# Shaping a nanobody against a helical site on a GINS protein

How can a binder cover a helical surface on which charged, polar and greasy side chains lie side by side? Burying a charge costs hydration, while nonpolar packing depends on a close fit. The target, a GINS subunit domain-containing protein from Nitrososphaerota, posed this problem with acidic E107, D111 and E114 near S115, Y118, S119, L121, R122 and H125.

Target sequence: MIRIADSEGVHVTGFELAEVKFTFESAVDVDVAGTKIKAREGEVMNLPRYVAAILEGEKYGQIQEQDMVVELKQAIVKENVQGEFEISTLDEHFYIRLRAYMKKLPETDYDKVESMLYSLLRKRHGKIVRLADSSKLTAELSSKMTVEEREFYVKLHEISSGFTGRIMGGEK

Starting nanobody: QVQLVESGGGLVQAEGSLRLSCLVSGDVTDVYMMGWYRQAPGKQREFVARIIMFGAIQYADSVRGRFTISKDNSKKTLYLQMGSLQPEDTAVYYCRLLTDNVYWGQGTQVTVSS

Computed backbone of the complex, before any changes:
């Protein structure tokens, strides 16, 4: 069974459970998803992201996203120096984290980061297509890919091998 | 040198239609995205529609079903077909091209009268 990502992508337990810094912009005394939260305006807490996201959606404050510009630049450099049949390692939640960070950027910085993300994605997309055409997703390759990329790889391989199997008379 | 020139704006009555064009001049390589954005008086510039690399098309919820983005690579032109126009669509419409650099056009005014 292939799982399909929704608007915020695949439900990613590690990303949602990771602690993030949250800055309160009003005093609160609430219960969020079973977690009691009592804070003053200006207070900073480390909270599981899913809790912080609810508080942010209710406008009690803002999540403080970690800066990802250096990580993104390093990812681009690493990807460009490797060959067409090698893929560098990204954190499995890289794209989800990067998109969360980008939502907080001022317009001028957003444009630069957006361009860099497209550059990285184009390069990795091409490599994944080539790799998926030749083999099933191994544990080694899986450890280098994000959750979205793993799903993409598996679907591509299924389509490619299924096509070949149909032409040659085998079952996929 | 890359330049974007919008055209096709104007005054139209509600429920009317307009087609915007954006001509890309100059040599452009590695296009990541081409799109339309708009800015109404006193508001921030907002996304309208875009074509991203590998051909995916995206629309803002406010225009989905009413607007159609397309491009003609031979004419180096991006289009926005706008239908069922409402006064809330009144804005300056900008063409955006994203490569390793960001390019914007000067904009074309669209005014929808009630």

All structures and effects were computer predictions, with nothing measured in the lab. Each step mutated the template, the best nanobody so far. Residues are numbered sequentially along each chain, without an antibody scheme.

## Step 1: Y32V

The nanobody's Y32, in CDR1, lay against the target's S115, Y118, S119 and R122. With valine there, the modelled interface deteriorated sharply, and the mutation was dropped. No reliable pose emerged, perhaps because a small branched side chain fitted poorly where the ring had been.

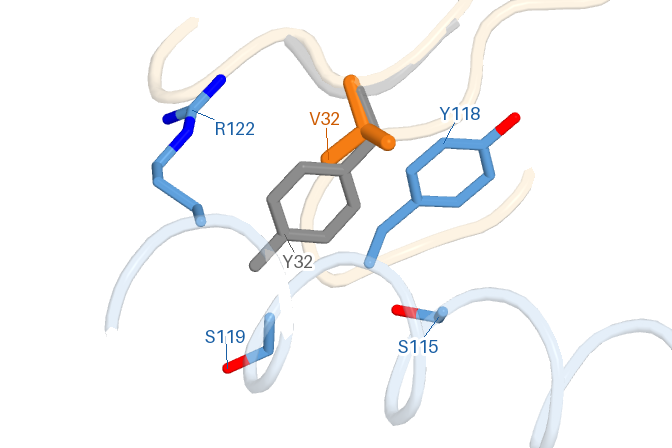
Y32V, overlaid on the template's pose beside S115, Y118, S119 and R122, with the old side chain gray, the new one orange and target residues blue. Here and below, any dashes link polar atoms that lie close in one sampled model; the discussion ignores those that don't recur across predictions.

## Step 2: F54I

In CDR2, F54 rested on the target's H125. Isoleucine caused a steep deterioration, leaving the template unchanged. The nanobody could no longer be placed confidently, suggesting that greasiness alone could not replace a flat ring against histidine.

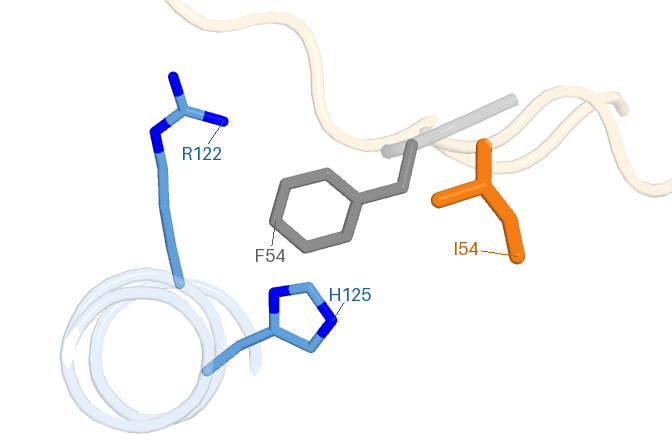
F54I near target R122 and H125.

## Step 3: Y32R/F54W

Both rings changed together: Y32, on the target's S115–R122 stretch, and F54, on H125. The modelled interface deteriorated badly, and neither mutation was kept. No dependable pose remained. Arginine may have repelled the target's R122, or tryptophan may have been too bulky.

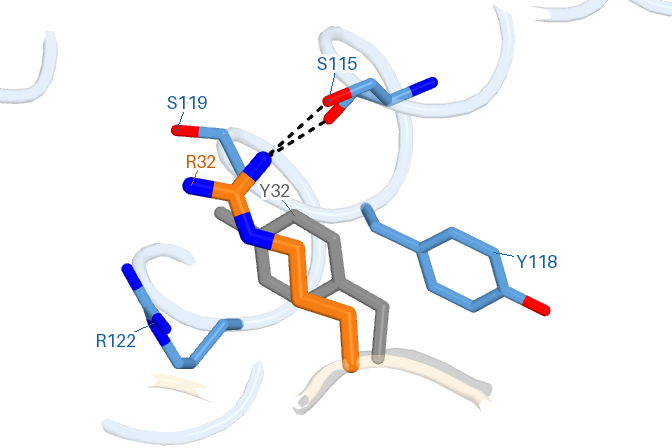
Y32R with target S115, Y118, S119 and R122.

## Step 4: I52L/V102I

I52 in CDR2 touched the target's Y118, and V102 in CDR3 touched D111. Although conservative, the pair brought a severe deterioration and was discarded. Docking became uncertain. Altered branching or added bulk might have spoiled a close fit.

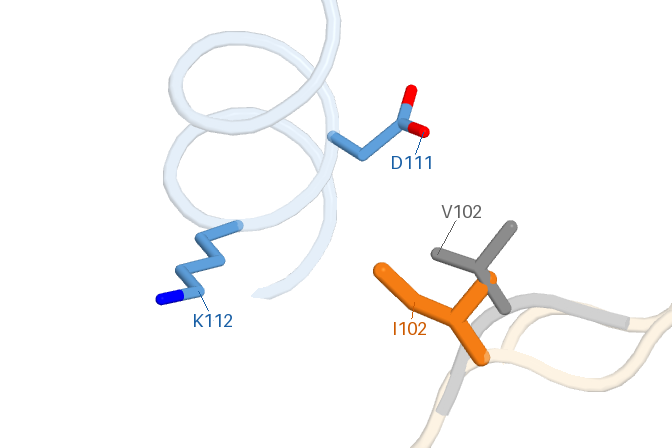
V102I beside target D111 and K112.

## Step 5: Q58E/V102A

Q58 in CDR2 had no persistent target contact, whereas V102 leaned on D111. The modelled interface deteriorated, so the template stayed. Neither new residue held a contact. Alanine was probably too short to reach D111, though the added negative charge could also have mattered.

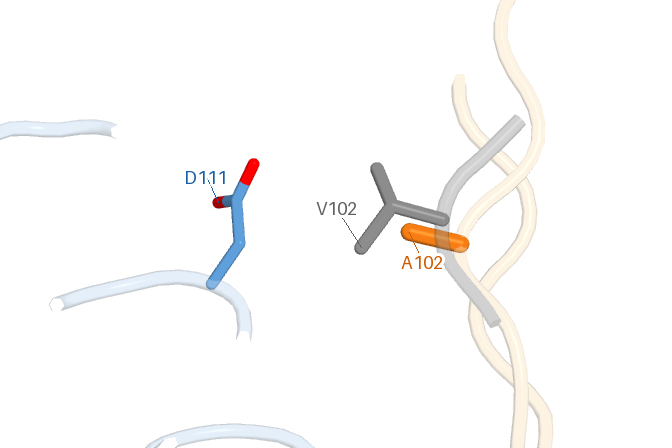
V102A beside target D111.

## Step 6: Y32G/I52H

Y32 and I52 both pressed on the target's Y118, with Y32 also covering S115, S119 and R122. Deterioration followed, and the pair was set aside. G32 only grazed Y118, and H52 made no lasting contact. The nanobody's N101 and W104 gained hydrogen bonds to S115 and D111, but its V31–R122 hydrogen bond and R50–E114 salt bridge disappeared. Unlike V32, this variant kept a pose, so side-chain size alone could not explain position 32.

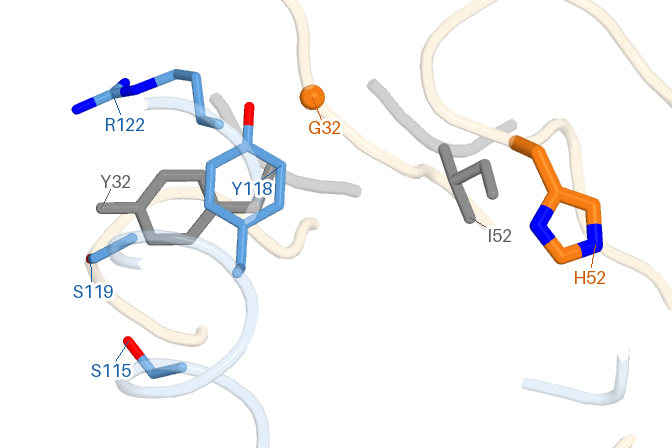
Y32G/I52H around target S115, Y118, S119 and R122.

## Step 7: D30W/V31D

In CDR1, D30 formed a salt bridge with the target's R122, and V31 made a backbone hydrogen bond to it. The modelled interface deteriorated, and neither mutation advanced. D31 took over the bridge, while W30 found no stable partner. The nanobody's N101 gained a backbone hydrogen bond to S115, but Y32 left S119 and I52 left Y118. That lost packing may have outweighed the gain.

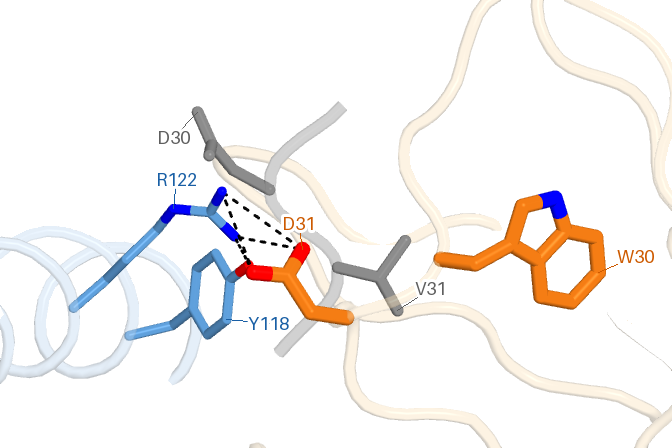
D30W/V31D near target Y118 and R122, with the old binder overlaid on the new pose.

## Step 8: D30Y

D30, the salt-bridge partner of the target's R122, now changed alone. The modelled interface improved, and D30Y entered the template. Y30 packed against R122, while V31 and Y32 lost their contacts with it. A ring can lie along arginine's chain and flat charged tip, which plausibly served better than an ion pair competing with water.

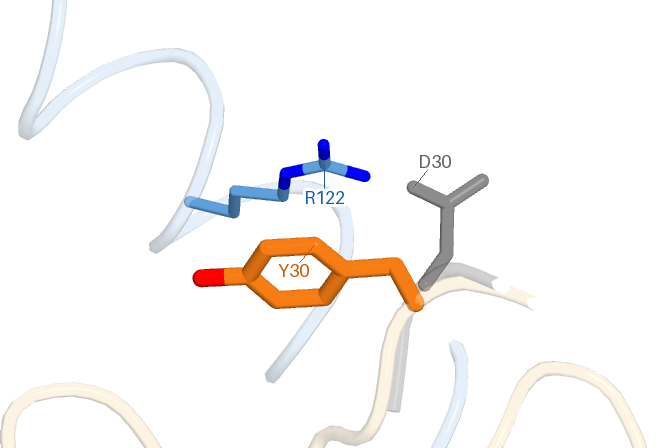
D30Y beside target R122.

## Step 9: M34L/R96K

M34 in CDR1 had no regular contact with the target, while R96 in CDR3 bridged D111 and E114. Together the mutations improved the modelled interface, and both were kept. L34 still made no steady contact, and K96 bridged only D111. The contacts did not explain the gain or show which mutation supplied it.

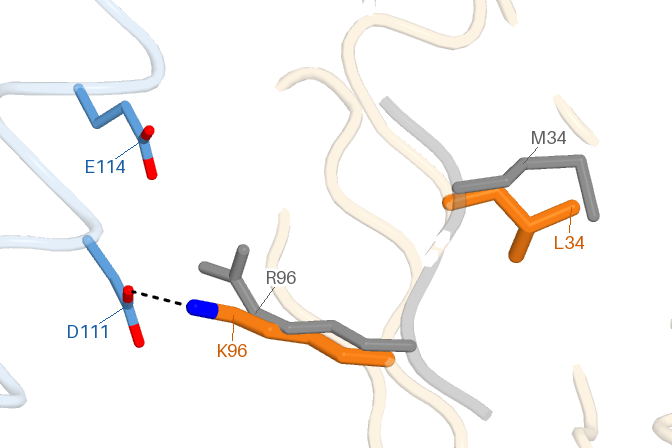
M34L/R96K with target D111 and E114.

## Step 10: Y30D/K96R

These reversions replaced Y30, packed on the target's R122, and K96, paired with D111. The modelled interface deteriorated, so Y30 and K96 stayed. D30 again bridged R122, R96 reached D111 and E114, and Y32 returned to R122. Extra salt bridges thus did not guarantee a better prediction, and M34L alone apparently could not match the template.

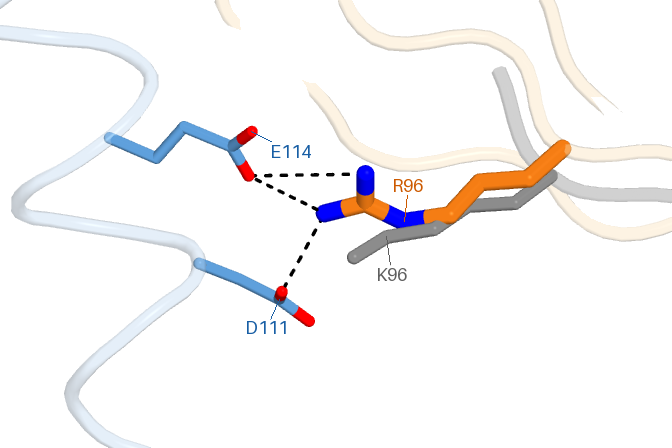
K96R beside target D111 and E114.

## Step 11: F54Y/L98V

F54 sat on the target's H125, and L98 in CDR3 contacted E114, S115 and Y118. An improvement resulted, and both mutations joined the template. Y54 stayed on H125, while V98 touched only S115 and Y118. The nanobody's K96 gained a bridge to E114, D100 a backbone hydrogen bond to S115, and W104 packing on E107, though Y32 left S115. The smaller valine may have let CDR3 settle closer.

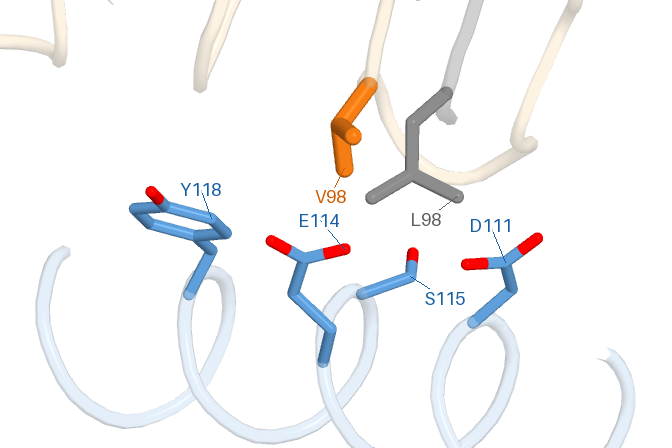
L98V among target D111, E114, S115 and Y118.

## Step 12: Y54F

This reversion removed the hydroxyl from Y54, the ring on the target's H125. The modelled interface was essentially unchanged, and the template retained tyrosine. F54 packed on H125 too, so the hydroxyl seemed dispensable and L98V probably drove the previous gain.

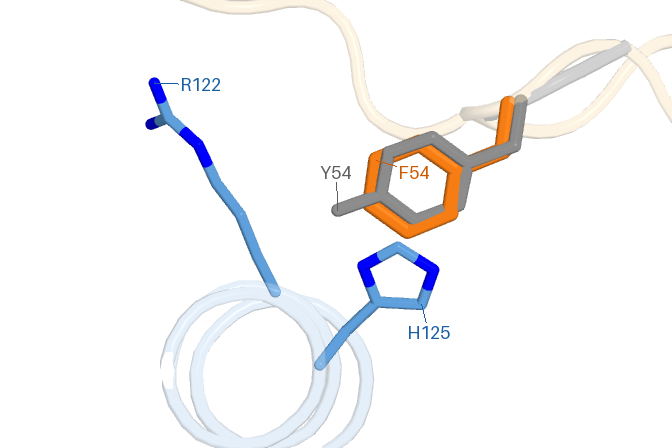
Y54F near target R122 and H125.

## Step 13: R50Y/K96Y

R50 in CDR2 formed a salt bridge with the target's E114, and K96 paired with D111 and E114. With tyrosines at both positions, the modelled interface deteriorated drastically, and the template stood. No trustworthy pose was found, probably because neutral rings left the acids without positive partners.

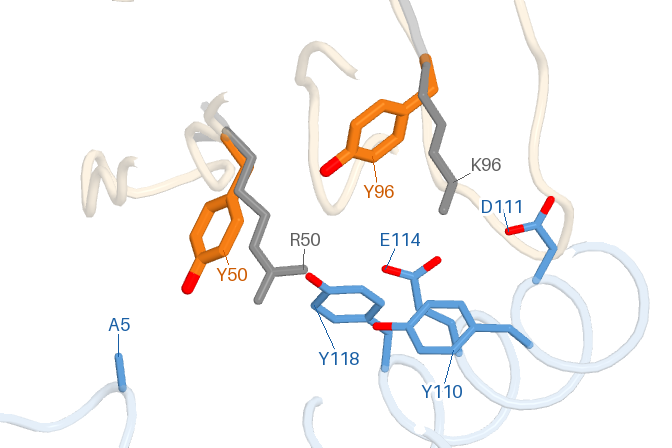
R50Y/K96Y overlaid on the template's pose, with target A5, Y110, D111, E114 and Y118.

## Step 14: K96L

Here only K96, the partner of the target's D111 and E114, changed. Leucine produced a large deterioration and was rejected. The model settled on no clear pose. Since lysine and arginine had both supported one, positive charge appeared to be the key property here.

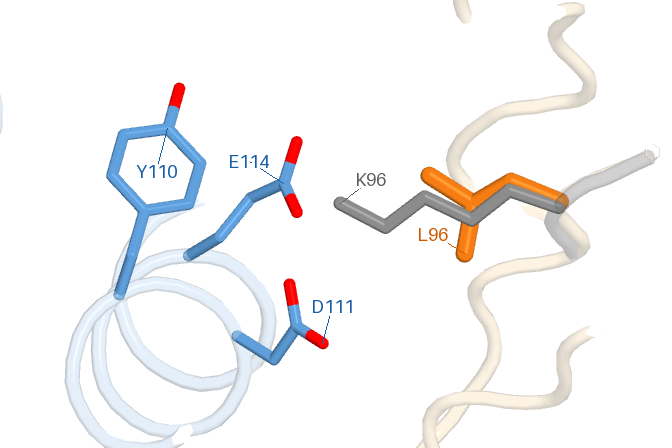
K96L overlaid on the template's pose, with target Y110, D111 and E114.

## Step 15: R50W/Y54H

R50 bridged the target's E114, and Y54 covered H125. The modelled interface deteriorated greatly, and neither change survived. The nanobody's placement was again unresolved. Lost charge at position 50 was a plausible cause, although the smaller, more polar H54 may have contributed.

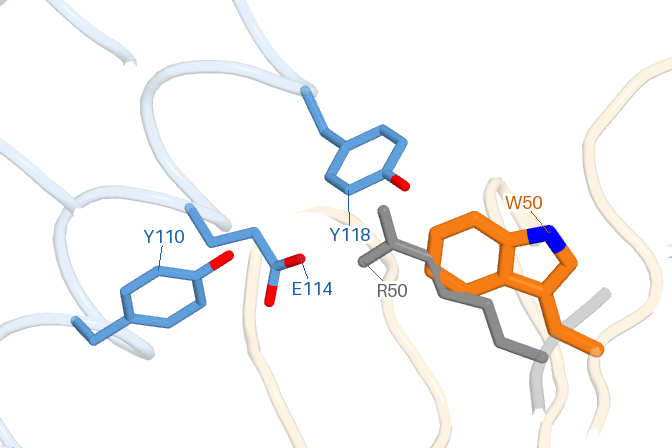
R50W near target Y110, E114 and Y118.

## Step 16: Y32F/D100L

Y32 lay against the target's Y118 and S119, while D100 in CDR3 made a backbone hydrogen bond to S115. This pair deteriorated the modelled interface heavily and was not retained. Yet F32 kept that packing and added R122, and L100 preserved the hydrogen bond. The contacts left the loss unexplained.

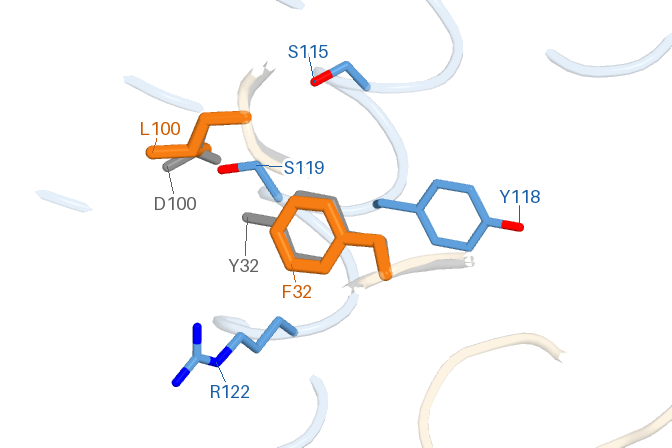
Y32F/D100L with target S115, Y118, S119 and R122.

## What the target wants

The best design was the template from step 11, carrying D30Y/M34L/F54Y/R96K/L98V. Its interface was confidently predicted and far better than the starting model's.

Final nanobody: QVQLVESGGGLVQAEGSLRLSCLVSGDVTYVYMLGWYRQAPGKQREFVARIIMYGAIQYADSVRGRFTISKDNSKKTLYLQMGSLQPEDTAVYYCKLVTDNVYWGQGTQVTVSS

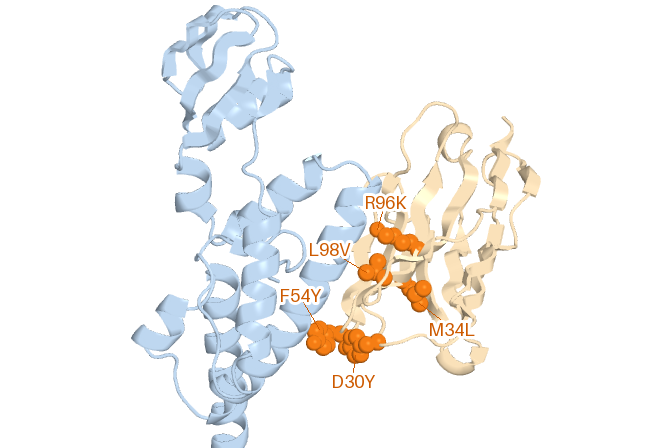
The final complex, with the target pale blue, the nanobody pale orange and side chains changed from the start as orange spheres.

The predictions favored positive side chains facing the target's acids: nanobody R45 at E107, R50 at E114, and K96 at D111 and E114. The target's Y118 gathered packing from Y32, M33, I52, M53 and V98, with compact valine preferred to leucine at 98. Rings suited the far end, with tyrosine at 30 against R122 and tyrosine or phenylalanine at 54 against H125. In CDR3, T99 and D100 made backbone hydrogen bonds to S115, while V102 and framework W104 met D111.

The predictions argued against valine at 32, isoleucine at 54 and leucine at 96. Replacing R50, I52, D100 or V102 also fared poorly, though only paired mutations tested them. Above all, they favored keeping the acids paired and the packing close, without chasing extra salt bridges.